Fitting a small helical binder to a PadR domain

How can a few helices hold a surface that mixes oily side chains, positive charges and bare loop backbone? Each calls for different chemistry, and all occur at this site on a PadR N-terminal domain-containing transcription regulator from the TACK group of archaea. Every structure and binding outcome described here was computed rather than measured.

Target sequence: MFHKPPVKGFFRLLVLDAIREEPLHGYEIMKRIGDELGCHPPSPGIIYPTLQFLENKEFVRSEKSGRRIVYRITEKGIRYLEENREKLRFLMEKADKMKIIRKMVPHDIFPLLEELASRYDRMTEEQRDEVRRAFWRLIQDLSRILGDLK

Starting binder, 82 residues: EETLEEAVKKFVKGREDADDVLDAFLTALQNGDWKEVTEFVEEIKKAAKTDPENAEKLKSLLDIALFLIRIFIFDLLSSSSQ

In silico complex, binder last:
């Protein structure tokens, strides 16, 4: 049994964490979250409804800064973030490791794994064995490399 | 309570934020419902192609969902095999 996913409201917590130390424009929040997740910045269609939810809960306050709006975390928002900090940290630590692994792994191994699963019933036993041998070779190669690093 | 399909419909109509969908998606991941996870991913891909008005936010939702899948696959592979 794996650790359960840590946190209801995962994306709301990411937004709060992004503005924990300073108010940011919506664009800056989008960029910071994209960097944290290792993906394209979330679109306005994702961010602004989340910010509105957080503002309605009084976790965030919008303020005018010149011609743009900045979003500031409130004391209530800080308490909510701290109550969920360990759960968010657990997930983000895994994300950090994945960012490192992705520097070495060729494009998107995970969709390939999903495709293999979906095609399993249409494979011959010889093809299944060929996939098994490919994984076995990978494991042996990585184990050798890791052993050399000491 | 709420199915992933129902949550996506409400999200597209602006009735729910991303976390209402992502919470349901995380539940499916946690339960190991890979058929539901796969169907969700394919439905979002199709919707993004056929609904230009909502394509950008659907692609963004997909990016976050794929991020979560990667984390769970990584966690699965780093612990005992099933």
């Amino acid at each position: 049994m794996f650790h359960k996913p840590p946190v209801k409201g995962f994306f709301r917590l990411l937004v709060l964490d992004a503005i924990r130390e300073e108010p940011l424009h919506g664009y800056e929040i989008m960029k910071r979250i994209g960097d944290e997740l290792g993906c394209h910045p979330p679109s306005p269609g994702i961010i602004y409804p989340t910010l509105q939810f957080l503002e309605n809960k009084e976790f965030v306050r919008s303020e005018k800064s010149g011609r743009r709006i900045v979003y500031r975390i409130t004391e209530k928002g800080i308490r909510y973030l701290e109550e969920n900090r360990e759960k968010l940290r657990f997930l983000m630590e895994k994300a950090d490791k994945m960012k490192i692994i992705r520097k070495m792994v060729p494009h998107d191994i995970f969709p390939l794994l999903e495709e293999l699963a979906s095609r399993y019933d249409r494979m011959t036993e010889e093809q299944r064995d060929e996939v098994r041998r490919a994984f076995w070779r990978l494991i042996q190669d990585l184990s050798r490399i890791l052993g050399d690093l000491k | 309570e709420e199915t992933l399909e129902e949550a996506v419909k409400k999200f597209v109509k602006g009735r729910e934020d991303a976390d209402d969908v992502l919470d349901a998606f995380l539940t499916a991941l946690q339960n190991g419902d890979w058929k539901e996870v796969t169907e969700f991913v394919e439905e979002i891909k199709k919707a993004a192609k056929t609904d230009p008005e909502n394509a950008e936010k659907l692609k963004s939702l997909l990016d976050i969902a794929l991020f979560l899948i990667r984390i769970f696959i990584f966690d699965l592979l780093s612990s005992s095999s099933q």

The binder met the target mainly through its second and fourth helices. Each variant was built on the best design so far, the current lead, and compared with it.

With Q30→M and K57→Q, the binder's predicted affinity fell. In the second helix, residue 30 traded target P5 for H3. In the fourth, residue 57 stayed against target G45 but lost its charge. Either change could have been responsible, and neither was kept.

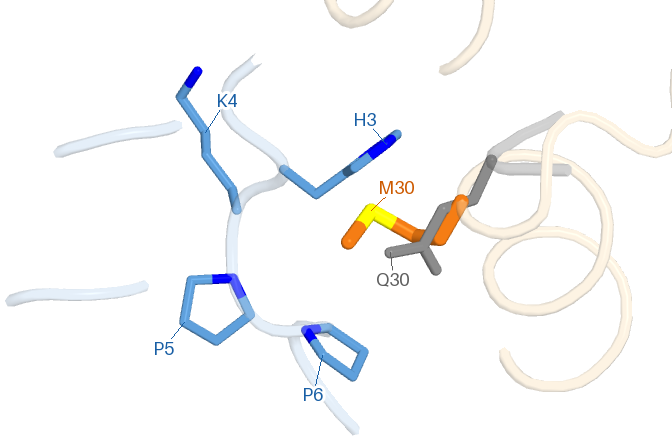
Q30→M near target H3, K4, P5 and P6, with the old side chain gray, the new one orange and target residues blue. Dashes in these pictures mark polar contacts in a single prediction; the description keeps to bonds found in a majority of the models.

According to the model, D17→Q with D63→G greatly diminished binding. Binder loop residue 17 gave up its salt bridge to target R12, while glycine at 63 lost contact with target C39. Glycine may also have loosened the fourth helix.

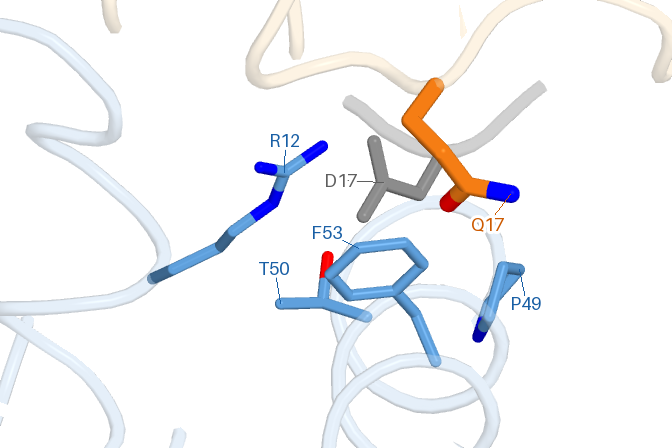
D17→Q beside target R12, P49, T50 and F53.

L26→I with N31→K: about the same predicted binding, so the lead stood. In the second helix, isoleucine only grazed target V7 and F10, much as leucine had, and neither side chain at 31 engaged the target steadily.

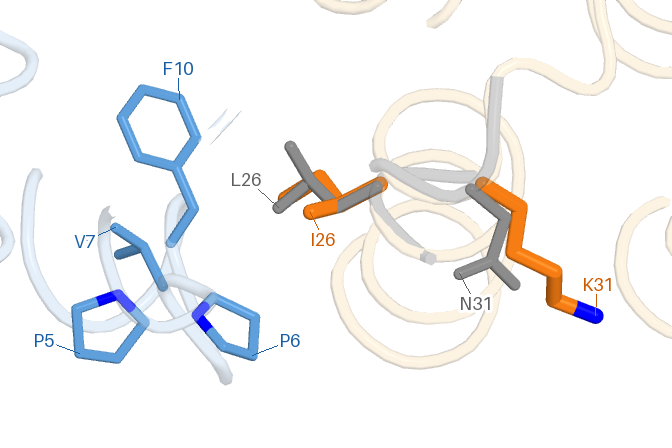
L26→I and N31→K with target P5, P6, V7 and F10.

Next came L68→Y with F72→M, and the prediction was sharply reduced binding. Residue 68 still lay against target F10, and 72 had no steady partner either way. However, binder D19 lost its hydrogen bond to the backbone of target F10, perhaps because the larger tyrosine disturbed the fit.

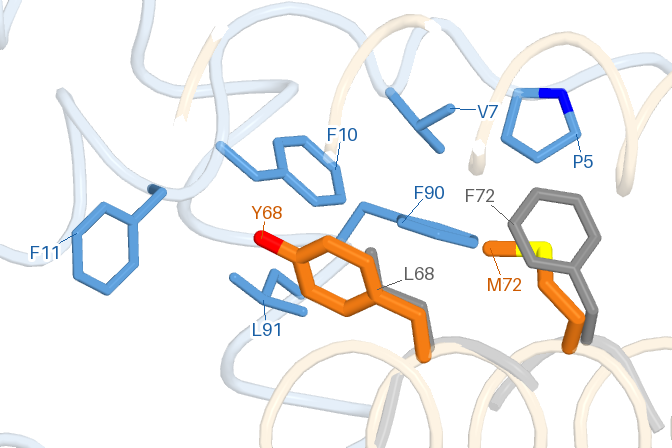
L68→Y and F72→M near target F10, F11, F90 and L91.

When the binder carried N31→K alone, its modelled affinity held steady. Neither asparagine nor lysine made a lasting contact, so the new charge apparently had little to act on. It was not kept.

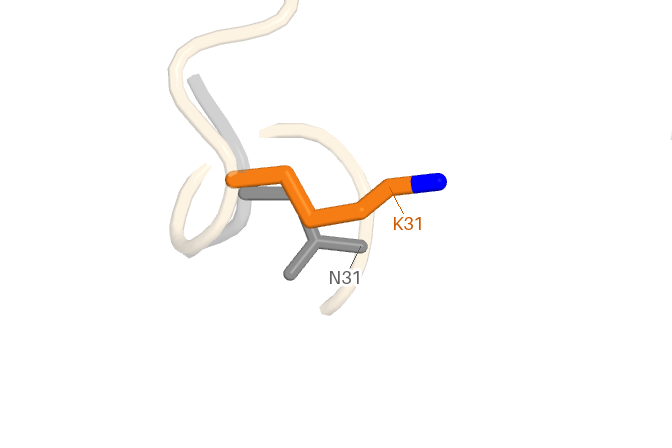
N31→K, with no target residue close enough to be drawn.

The model indicated that D17→S weakened binding. Short, neutral serine only brushed target R12, losing both the salt bridge and the contact with target P49. In this lead, the aspartate's charge seemed useful.

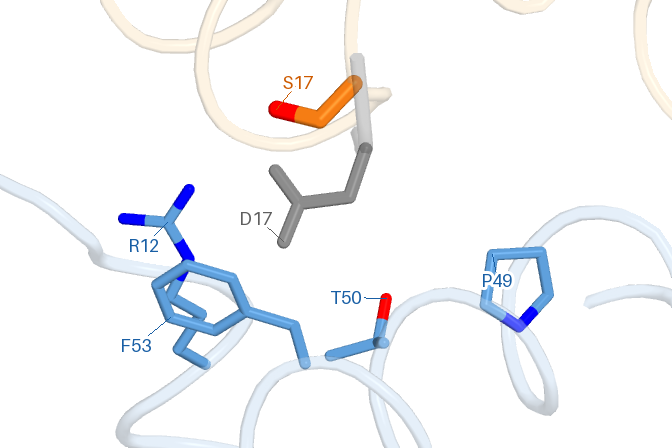
D17→S beside target R12, P49, T50 and F53.

D19→Y: a worse binder in the prediction. Near the start of the second helix, aspartate had hydrogen-bonded to the backbone of target F10, F11 and R12 and paired with R12's charge. Tyrosine reached target T50 and F53 but made none of those bonds. Its ring was probably a poor exchange for a carboxylate, which can accept several hydrogen bonds at once.

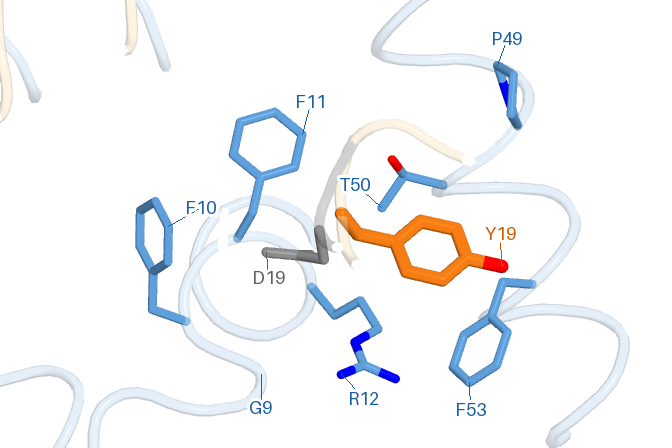
D19→Y among target G9, F10, F11, R12, T50 and F53.

For A18→V, the predicted call was enhanced binding. Alanine, also early in the second helix, had touched target I46. Valine kept that contact and added target F11, while binder D17 gained target T50. The extra methyl groups plausibly filled a small hydrophobic gap, and this variant became the current lead.

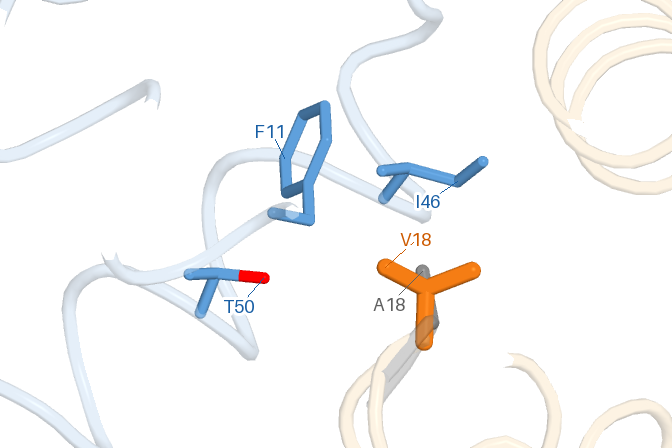
A18→V with target F11, I46 and T50.

With D17→S and Q30→M added, expected affinity stayed about level, and neither was adopted. Serine again lost the salt bridge to target R12. Methionine exchanged a hydrogen bond to the backbone of target P5 for broader contact with F2, P5 and P6. That packing may have compensated, or V18 may have made binder D17 less important.

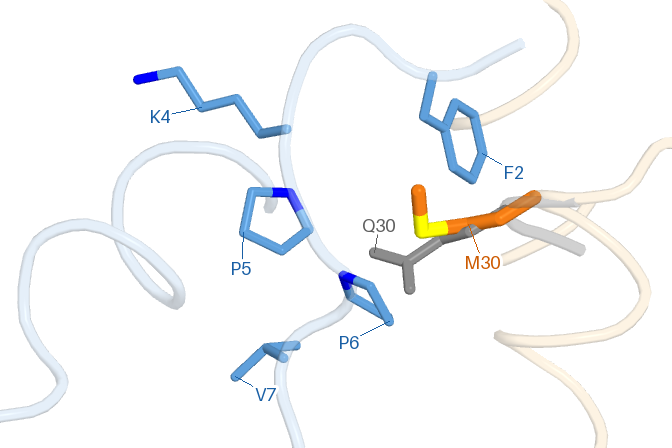
Q30→M near target F2, K4, P5, P6 and V7.

By the model's account, L29→Y with F72→M diminished binding. Tyrosine reached from the second helix to target F2, where leucine had made no steady contact, but binder residues 72 and 76 both let go of that ring. The exchange appeared unfavorable, though neither change was tried alone.

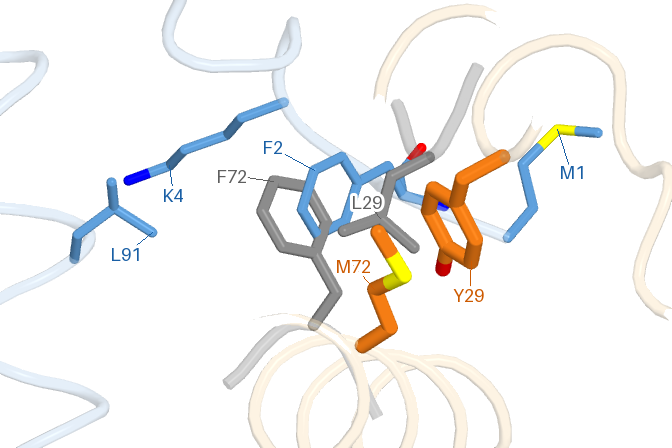
L29→Y and F72→M with target M1, F2, K4 and L91.

F11→H with D63→L: a far worse binder, as computed. The binder's own F11, in its first helix, had rested against target I46, which the more polar histidine scarcely reached. Leucine at 63 kept contact with target C39 but removed a charge. Either loss could have mattered.

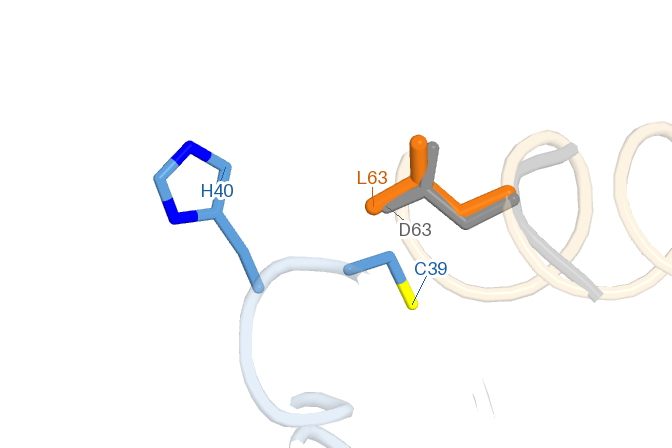
D63→L beside target C39 and H40.

Then came V18→F with K57→L, predicted to reduce binding. Phenylalanine still met target F11 and I46, and leucine touched both G45 and I46. Yet binder D17 slipped off target P49 and T50, and binder I64 off target F10. Crowding by the large ring was one possible explanation.

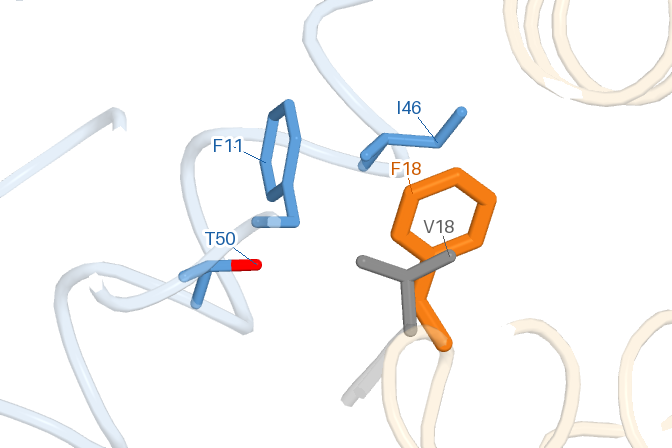
V18→F with target F11, I46 and T50.

Once the binder carried S78→R and S81→L, its predicted affinity rose. Both sat near the end of the fourth helix, without steady target contact before or after. Elsewhere, binder F72 gained target L91, while binder I64 and F74 lost some packing. These contacts did not clearly explain the gain. Both changes joined V18 in the current lead.

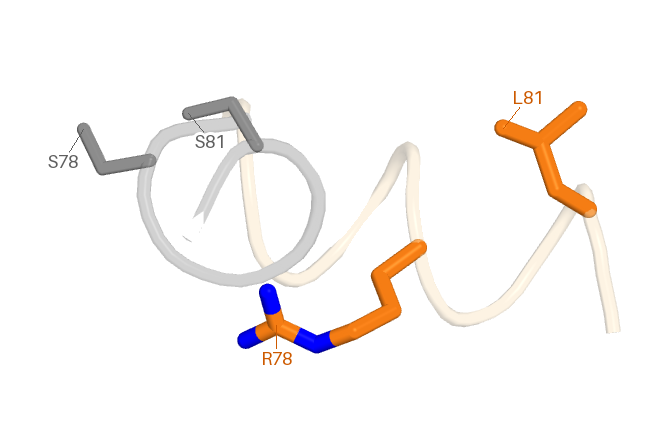
S78→R and S81→L, with the old binder laid onto the new pose and no target residue close enough to be drawn.

The model suggested that Q30→M with I71→M weakened binding. Residue 30 moved from target F2 and P6 toward V7 and F90, staying beside K4. In the fourth helix, I71 had nestled against target L91, K94 and A95, and methionine lost A95, possibly loosening that patch.

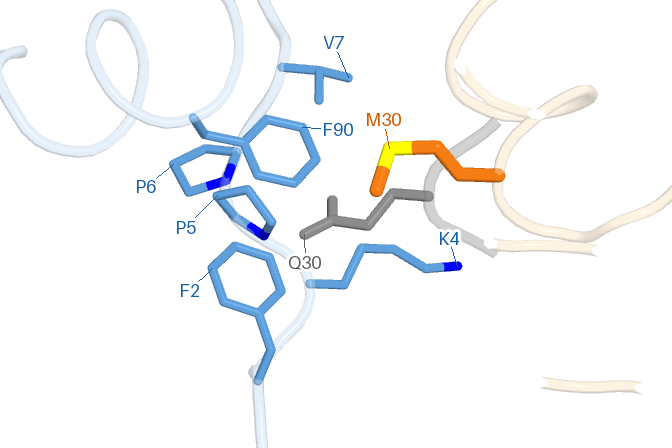
Q30→M among target F2, K4, P6, V7 and F90.

N31→K with F67→A: little change in predicted binding, and no new lead. By now N31 touched target M1 and F2, which lysine abandoned. Alanine at 67 kept target L37 and swapped A95 for C39. New hydrogen bonding between binder D63 and target H40 may have offset the losses.

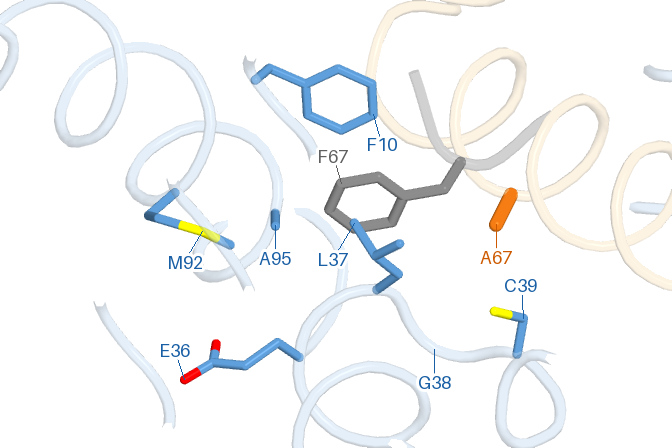
F67→A near target F10, L37, C39 and A95.

For I69→V, the prediction was reduced binding. Neither side chain made steady target contact from this fourth-helix position, so direct contacts offered no explanation. Removing a methyl group may have altered the binder's internal packing.

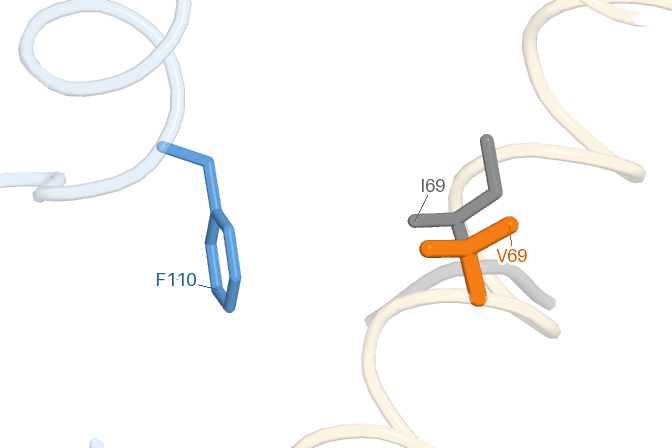
I69→V with target F110.

With L26→R, the binder's expected affinity fell steeply. Leucine in this lead lay against target P6 and F10. Arginine left both and hydrogen-bonded to the backbone of target V7. Since isoleucine had been tolerated earlier, the position seemed to prefer a nonpolar side chain.

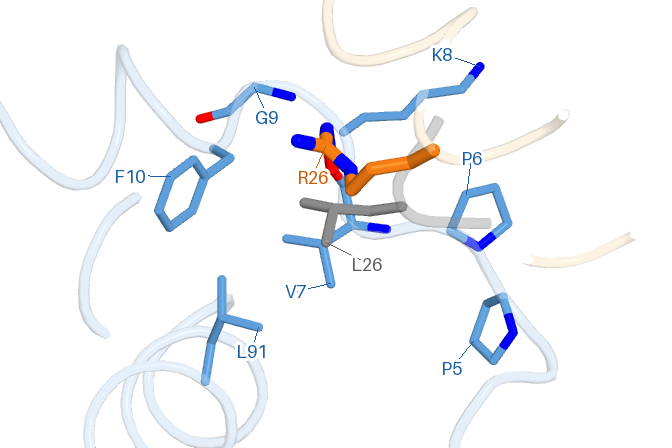
L26→R beside target P6, V7, K8, F10 and L91.

In the model, K57→Q with I71→M greatly diminished binding. Glutamine remained against target G45, while methionine again lost target A95. Binder F72 also came away from target L91, suggesting a looser fit along that target helix.

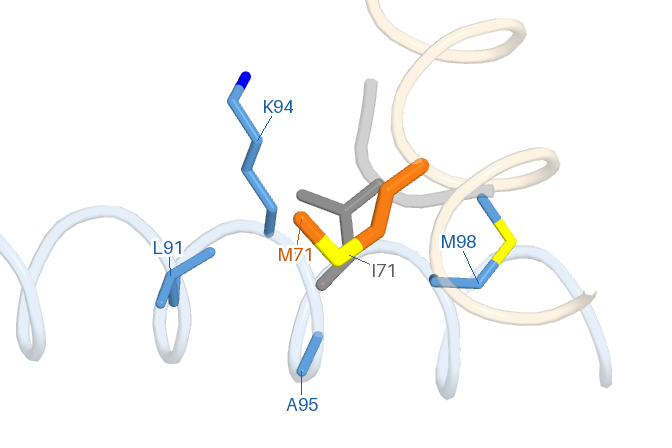
I71→M with target L91, K94, A95 and M98.

I71→M alone: a far worse predicted binder. Methionine kept only target K94, losing L91 and A95. Compact, branched isoleucine probably suited this surface better than a long, flexible chain. This change could account for both earlier paired losses, although the drop had been smaller alongside Q30→M.

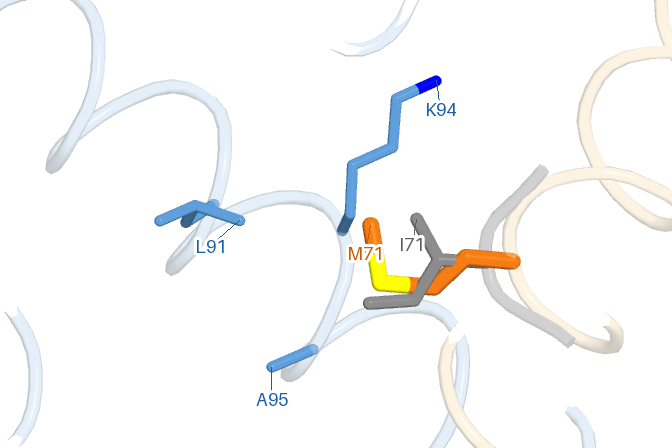
I71→M beside target L91, K94 and A95.

The best design overall carried A18→V, S78→R and S81→L. It was predicted to bind better than the start, with a confidently modelled interface.

Final sequence: EETLEEAVKKFVKGREDVDDVLDAFLTALQNGDWKEVTEFVEEIKKAAKTDPENAEKLKSLLDIALFLIRIFIFDLLRSSLQ

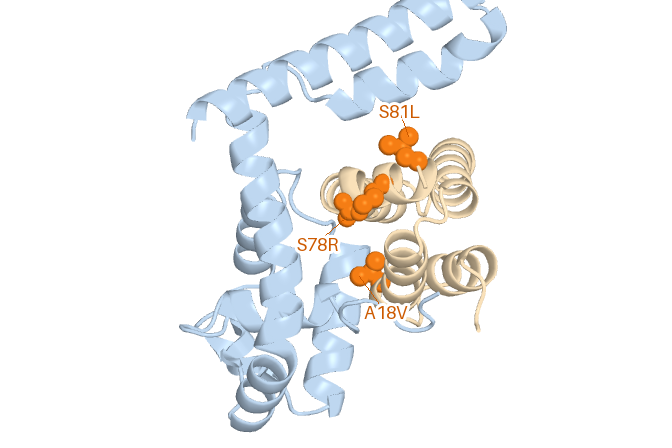
The whole final complex, with the target pale blue, the binder pale orange and the side chains from A18→V, S78→R and S81→L as orange spheres.

The predictions favored a binder that combined an acidic anchor with closely fitted hydrophobic side chains. Aspartate at binder position 19 served both the backbone of target F10 through R12 and the charge of R12, with support from binder D17 that appeared to depend on context. Valine at 18 suited target F11 and I46, leucine or isoleucine at 26 suited the region around target P6 and F10, and isoleucine at 71 suited target L91, K94 and A95. Away from direct contact, the predictions preferred binder I69 and the R78 and L81 pair, while position 31 tolerated lysine.

The clearest things to avoid were tyrosine at 19, arginine at 26, valine at 69 and methionine at 71. Replacing binder F11, K57, D63, L68 or F72, or placing an aromatic ring at 18 or 29, also fared poorly in the predictions, but only in paired changes, so those warnings were less certain.